The most distinctive feature of this site is an aspartate close to the start of the target chain, held by an arginine that belongs to the binder's framework rather than to one of its loops. The target is killer cell lectin-like receptor subfamily G member 1 (KLRG1), and the binder is a nanobody, a single antibody domain. Structures and binding effects alike are computed here, not observed.

Target sequence: CPDRWMKYGNHCYYFSVEEKDWNSSLEFCLARDSHLLVITDNQEMSLLQVFLSEAFSWIGLRNNSGWRWEDGSPLNFSRISSNSFVQTCGAINKNGLQASSCEVPLHWVCKK
Starting nanobody: EVQLVESGGGLVQAGGSLRLSCVASGILVSKKIMAWYRQPPGNERDWVATINDVGTVEADSVKGRFTVSRDNAKNTLYLQMNSLEPEDTATYYCWDMLNDIWGQGTLVTVSS

Predicted complex (target, then binder):
């Protein structure tokens, strides 16, 4: 894995210190041959929550006629909390998934 | 100001054990995501283990041999290293993930 990235299983993860909006976070990950985090199941989510605080981090999850990961797969193993239908980008913290407005600066997680 | 000071490194024979300490000031280790990284000579920093208030996760390469813990009364993070191998030779760093603060490192040398 690149310097400072976390190697776990067959993947490398980057947990940012900085905050960016969702699109800028995606661009950061793409520039480093990675993507915003796509979580495959509850086991991966529970594991990754050990690396998360109360603060939210952007992940590769969006609501476009249903919550879908950026790889196209649907969100079906967990629930996502939402305060408003205009919150169309997904974030994660130590407690779970939360919808947020895509322009809010948050931390982010890259996976490759 | 935040400071992290590692200690406990040294020369140890293969199969031996060492306990590293990371004493924090300016932060409470109990309220932070803390990690150990190691940098083998001439190489990238590799993630070793992470601890927060929910639990711990260790890298596959050290699972079952290394244990991360903390003593909140002493504001100290620990890395217990057992069954040491020459490949564990590195400078070991503690890291406060949220503030992006690193210690100075402590050298561990494992002889065959």
């Amino acid at each position: 894995c690149p310097d400072r990235w976390m190697k776990y299983g067959n993947h490398c993860y980057y947990f940012s210190v900085e905050e960016k909006d969702w699109n800028s976070s995606l661009e950061f990950c793409l520039a480093r041959d990675s993507h915003l985090l796509v979580i495959t199941d509850n086991q991966e989510m529970s594991l990754l929550q050990v690396f998360l605080s109360e603060a939210f981090s952007w992940i590769g999850l969006r609501n476009n006629s249903g919550w879908r990961w950026e790889d196209g797969s649907p969100l079906n193993f967990s629930r996502i909390s939402s305060n408003s239908f205009v919150q169309t980008c997904g974030a994660i913290n130590k407690n779970g998934l939360q919808a947020s407005s895509c322009e809010v600066p948050l931390h982010w997680v890259c996976k490759k | 100001e935040v400071q992290l000071v590692e200690s406990g490194g040294g020369l140890v024979q293969a199969g031996g054990s060492l306990r590293l300490s990371c004493v924090a000031s300016g932060i409470l280790v109990s309220k932070k995501i803390m990690a150990w990284y190691r940098q083998p000579p001439g190489n990238e920093r590799d993630w070793v283990a992470t601890i927060n208030d929910v639990g711990t996760v260790e890298a596959d390469s050290v699972k079952g041999r290394f244990t991360v813990s903390r003593d909140n009364a002493k504001n100290t993070l620990y890395l217990q290293m057992n069954s040491l191998e020459p490949e564990d030779t590195a400078t070991y760093y503690c890291w406060d993930m949220l503030n992006d603060i690193w210690g100075q490192g402590t050298l561990v040398t494992v002889s065959s």

Residues are numbered sequentially along each chain as shown, not by an antibody numbering scheme. The aspartate is target Asp3. In the starting model, binder Arg45 formed a salt bridge with it and also hydrogen-bonded to it through the binder's backbone. Nearby, binder Tyr37 used its side chain to hydrogen-bond to the backbone of target Arg4, and binder Trp95 lay against that same arginine. Binder Glu44 also sat close to Asp3, an awkward pairing of two negative charges.

The second feature was a greasy patch made by target Tyr8, Leu47, Val50 and Phe51, with Met6 at its edge. Binder Trp47 and Val57 covered most of it, helped by Thr50. Around this patch, binder Asn52 hydrogen-bonded to the backbone of Val50, Asp53 formed a salt bridge with target Lys94, and Asp60 hydrogen-bonded to the backbone of Gly9. From the third loop, binder Met97 rested on target Phe15, Asp100 on Val17, and Leu98 on Ser53, while Ile33 of the first loop touched Leu52 and Ser53. This starting design was the first current lead.

The first round tested N52R in the second loop. Asn52 contacted target Val50 and hydrogen-bonded to its backbone through the side chain. The variant scored far below the current lead and is expected to reduce affinity. The model no longer placed the nanobody with confidence, so no new contacts can be read for Arg52. Arginine is much longer than asparagine and carries a charge, which probably suited this close, largely uncharged contact poorly.

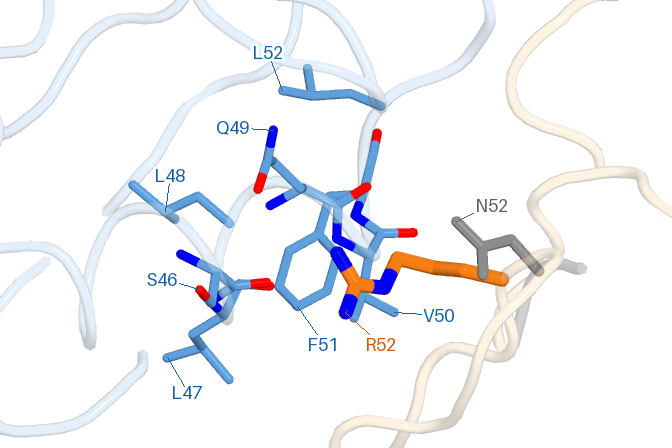
N52R, with the old side chain in gray, the new one in orange and target residues, including Val50 and Phe51, in blue. In every panel, a dashed line is a polar contact in that particular model; the text counts only contacts that most of the models share.

The second round tested D53G, one position along the same loop. Asp53 made the salt bridge with target Lys94. With glycine there, the design ranked far below the current lead, and weaker binding is predicted. No dependable pose was returned. Glycine has no side chain and so could not answer the lysine's positive charge, a likely contributor to the drop.

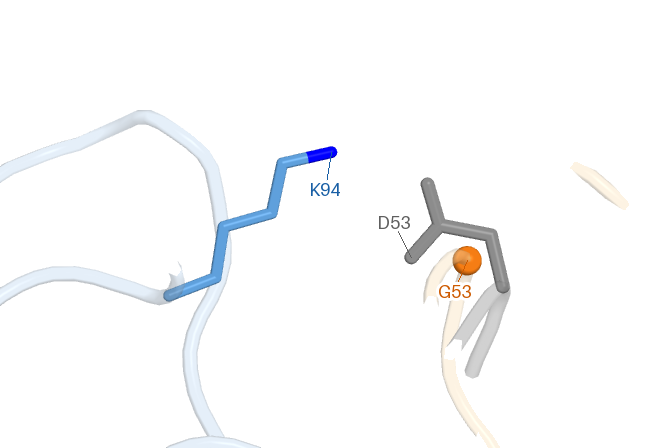
D53G, shown with target Lys94.

The third round tested V57G. Val57 lay across target Tyr8, Leu47, Val50 and Phe51, the centre of the greasy patch. Its replacement scored far below the current lead and is expected to reduce affinity considerably. The modelled binding arrangement was not reliable. Removing the side chain would leave that patch less well covered, which is the simplest inference.

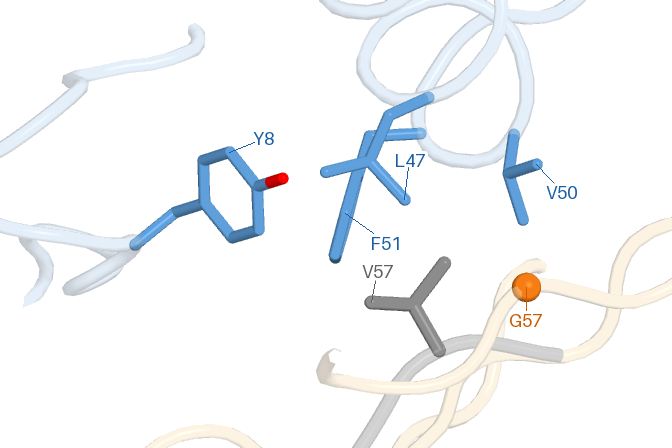
V57G, shown with target Tyr8, Leu47, Val50 and Phe51.

The fourth round tested G55M, still in the second loop. Gly55 made only marginal contact with target Val50. The edit scored below the current lead, a plain loss though not among the largest, and is expected to reduce affinity. The model could not settle on a position for the complex. Methionine might have been expected to suit a valine neighbour, but its long, flexible side chain apparently found no good place here.

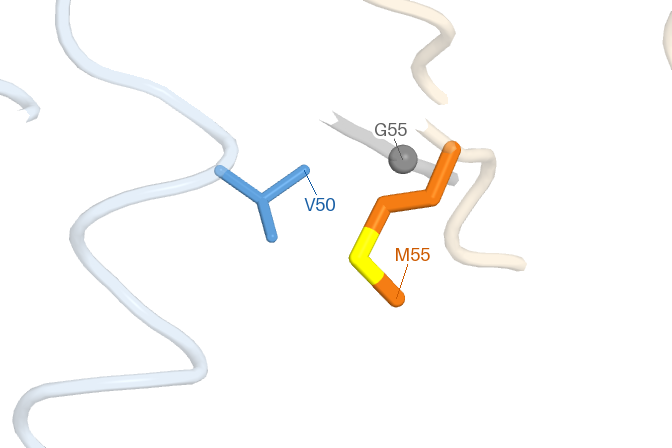
G55M, shown with target Val50.

The fifth round returned to position 53 with D53Y, replacing the aspartate that paired with target Lys94. The result was far below the current lead, and predicted affinity fell with it. Again the pose was uncertain. Tyrosine is large and aromatic but has no negative charge to offer the lysine, a lack it shares with the glycine tried earlier at this position.

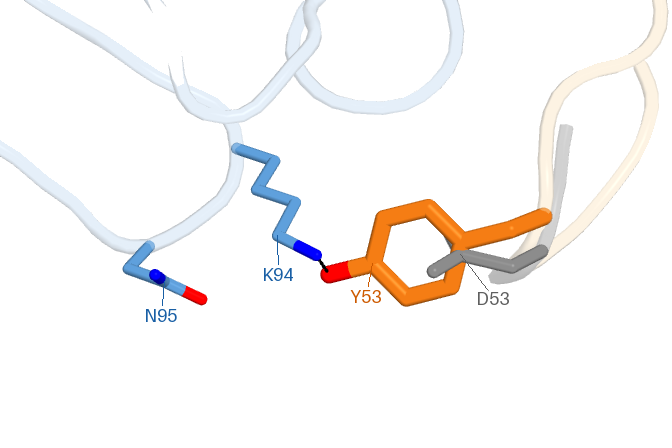
D53Y, shown with target Lys94 and Asn95.

The sixth round tested G55D, at the glycine that only grazed target Val50. This variant scored above the current lead and is expected to enhance affinity, so G55D was carried forward. The direct contacts do not explain the gain: Asp55 also did little more than graze Val50, and the neighbouring Asp53 lost its salt bridge with Lys94. An added negative charge may suit this part of the loop, but the model shows no partner for it.

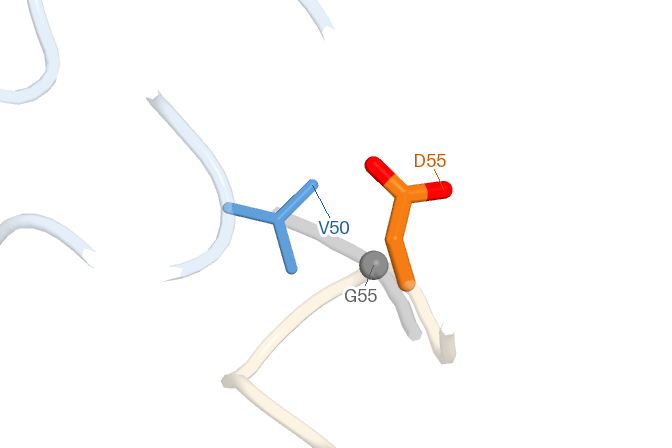
G55D, shown with target Val50.

The seventh round tested D55W on the new lead, whose Asp55 made slight contact with target Val50. It scored far below the current lead and is expected to reduce affinity. No trustworthy placement came back. Tryptophan is bulky and uncharged, and either property could have counted against it.

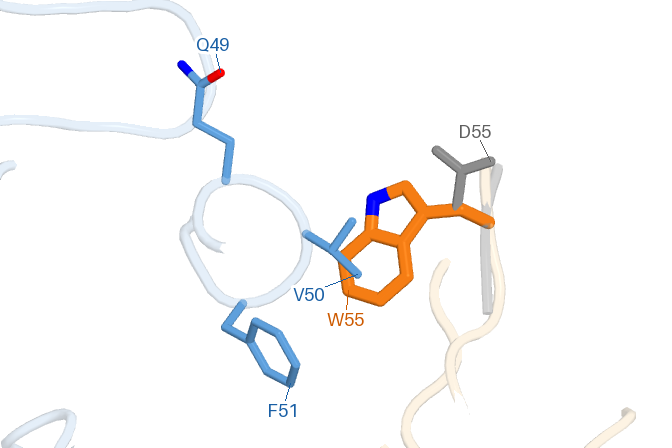
D55W, shown with target Gln49, Val50 and Phe51.

The eighth round tested V57K, at the valine resting on target Tyr8, Leu47, Val50 and Phe51. The score dropped far below that of the current lead, and a marked loss of affinity is predicted. The nanobody's position became uncertain. Lysine brings a positive charge to a mostly greasy surface, where it would probably be costly to bury. Together with V57G, this suggests that the position needs a side chain, and a nonpolar one.

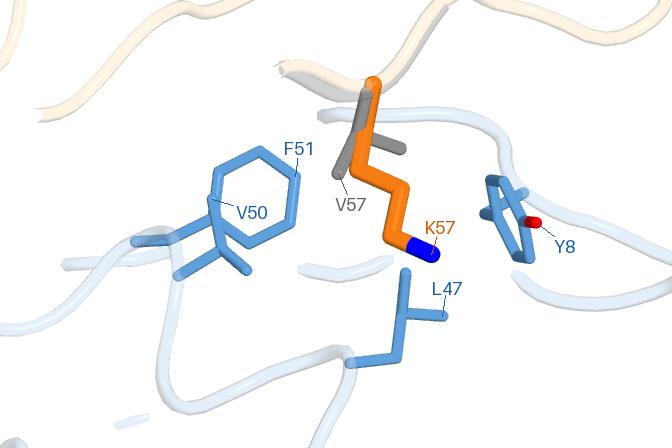
V57K, shown with target Tyr8, Leu47, Val50 and Phe51.

The ninth round tested D55T, again replacing the aspartate beside target Val50. It fell far below the current lead and is expected to reduce affinity. The model offered no firm pose. Threonine is close to aspartate in size and is also polar, but it is uncharged, so the comparison hints that the negative charge matters more than bulk or polarity alone.

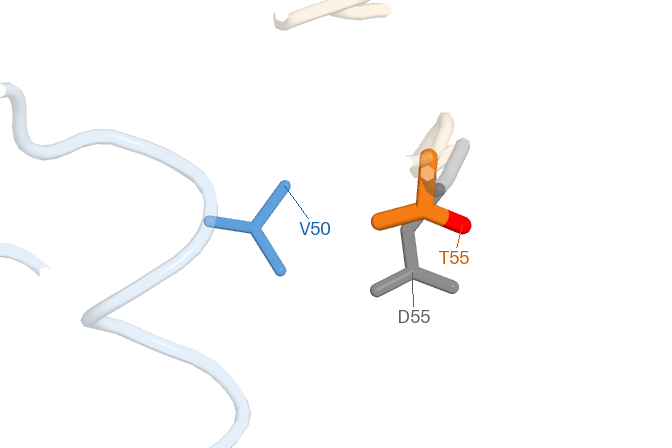
D55T, shown with target Val50.

The tenth round moved to the third loop with D100I. Asp100 lay against target Val17. The edit scored far below the current lead, and reduced affinity is predicted. The complex was not modelled with confidence. This is instructive, because a greasy isoleucine might seem the better match for a valine. The contact alone does not explain the loss; the aspartate's charge or polarity may matter in some way that the contacts do not show.

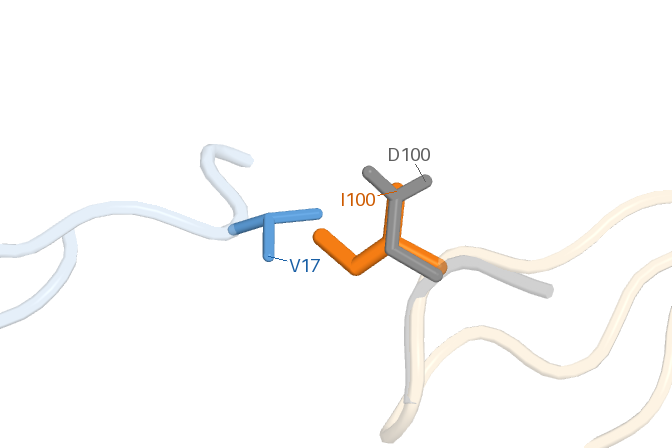
D100I, shown with target Val17.

The eleventh round tested D100G at the same place, taking away the side chain that touched target Val17. This too ranked far below the current lead and is expected to reduce affinity. No stable arrangement emerged. Glycine removes both the contact and the charge, so the round cannot say which was missed, but it agrees with D100I that aspartate is hard to replace here.

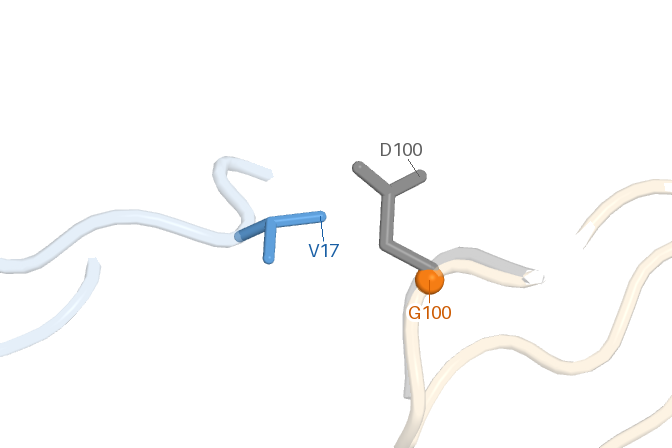
D100G, shown with target Val17.

The twelfth round tested D55L, at the aspartate that brushed target Val50. The variant scored far below the current lead, with a loss of affinity expected. Its pose could not be trusted. Leucine is greasy and uncharged; like tryptophan and threonine before it, it lacked the aspartate's negative charge.

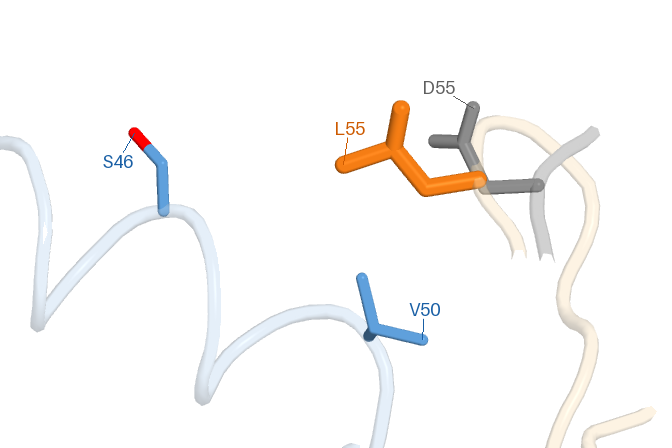
D55L, shown with target Ser46 and Val50.

The thirteenth round tested D53G once more, now with Asp55 beside it. In this lead, Asp53 no longer held a steady contact with the target. The edit scored above the current lead and is expected to enhance affinity, so D53G joined G55D. Gly53 made no steady contact either, but the neighbouring Asn52 gained a hydrogen bond to the backbone of target Leu52. With the Lys94 salt bridge already gone, the aspartate probably had less to lose, which may be why the same edit fared differently on the two backgrounds.

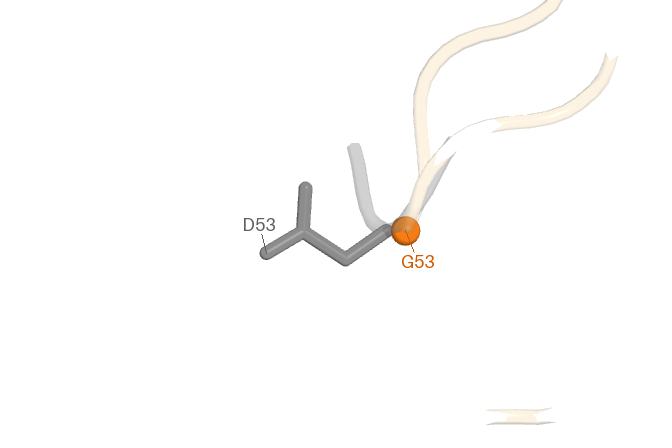
D53G beside Asp55, with no target residue close enough to be drawn.

The fourteenth round tested M97Y in the third loop. Met97 rested on target Phe15. The change scored far below the current lead and is expected to reduce affinity. The model lost its confident placement. An aromatic ring can often pair with phenylalanine, but tyrosine is bulkier and more rigid than methionine, and the space here may not have allowed for it.

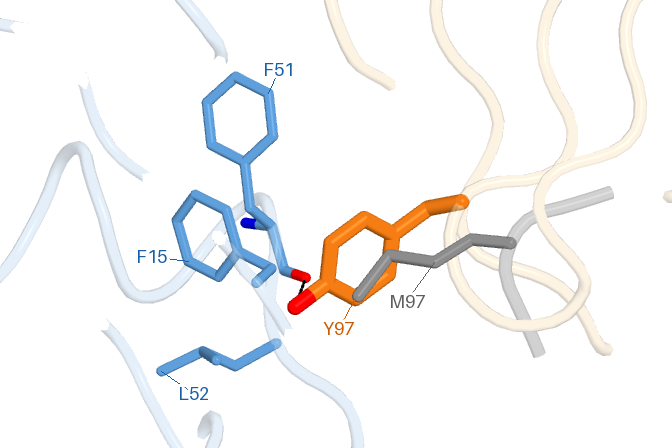
M97Y, shown with target Phe15, Phe51 and Leu52.

The fifteenth round tested L98N, next along that loop. Leu98 had only slight contact with target Val17 and Ser53. The variant scored above the current lead, and improved affinity is predicted, so L98N was kept with G55D and D53G. Asn98 touched only Ser53, and lightly. The gain therefore did not come from more contact; a polar side chain may simply suit a position where leucine was burying little of its greasy surface.

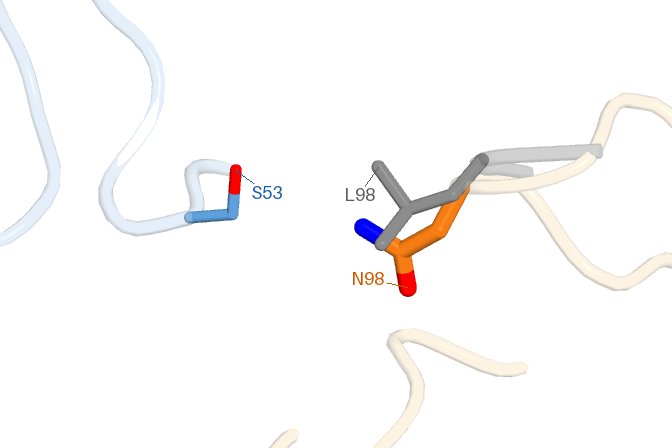
L98N, shown with target Ser53.

The sixteenth round tested N52W. By then Asn52 lay against target Val50 and hydrogen-bonded to the backbones of both Val50 and Leu52. The edit scored far below the current lead and is expected to reduce affinity. No reliable pose remained. Tryptophan is far larger than asparagine and probably could not take its place in so close a contact, much as arginine could not.

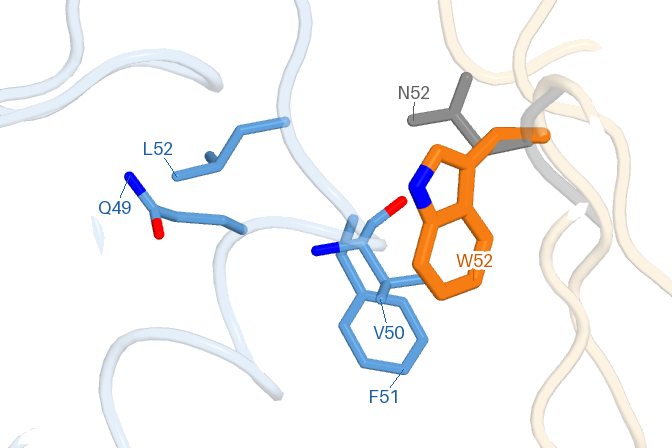
N52W, shown with target Gln49, Val50, Phe51 and Leu52.

The best design overall was therefore the one carrying G55D, D53G and L98N, predicted to be far better than the start.

Best design: EVQLVESGGGLVQAGGSLRLSCVASGILVSKKIMAWYRQPPGNERDWVATINGVDTVEADSVKGRFTVSRDNAKNTLYLQMNSLEPEDTATYYCWDMNNDIWGQGTLVTVSS

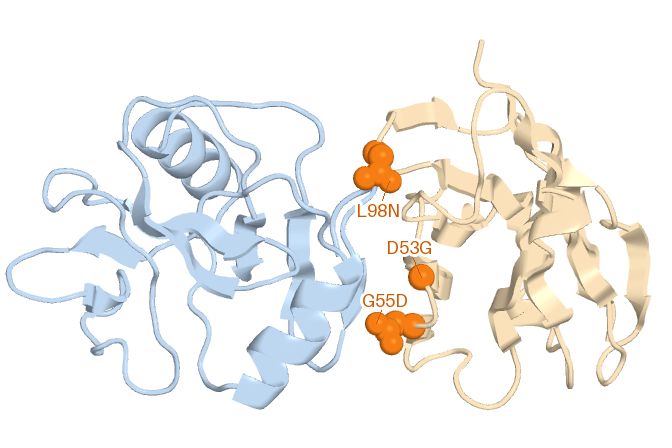
The whole complex, with the target in pale blue, the nanobody in pale orange and the side chains that differ from the start as orange spheres.

For this target, the predictions favor a binder that holds both ends of the site. At Asp3 and Arg4, the modelled contacts rest on a positive charge at position 45, with Tyr37 and Trp95 beside it; none of these was varied, so their importance is inferred from contact alone. The same holds for Trp47 on the greasy patch. Val57 was tested there, and neither a missing side chain nor a charged one was tolerated.

Position 52 favors a compact polar residue that can reach the backbones of Val50 and Leu52, and large replacements are best avoided. Position 55 favors aspartate over every alternative tried, although its contacts do not say why. Position 53 depends on its neighbour: aspartate was preferred beside Gly55, glycine beside Asp55. In the third loop, the predictions favor keeping Met97 against Phe15 and Asp100 near Val17, with a polar asparagine at position 98. The broader lesson is that extra bulk or grease near a greasy target residue was no reliable route to a better score, and that an edit rejected on one background can merit a second trial on another.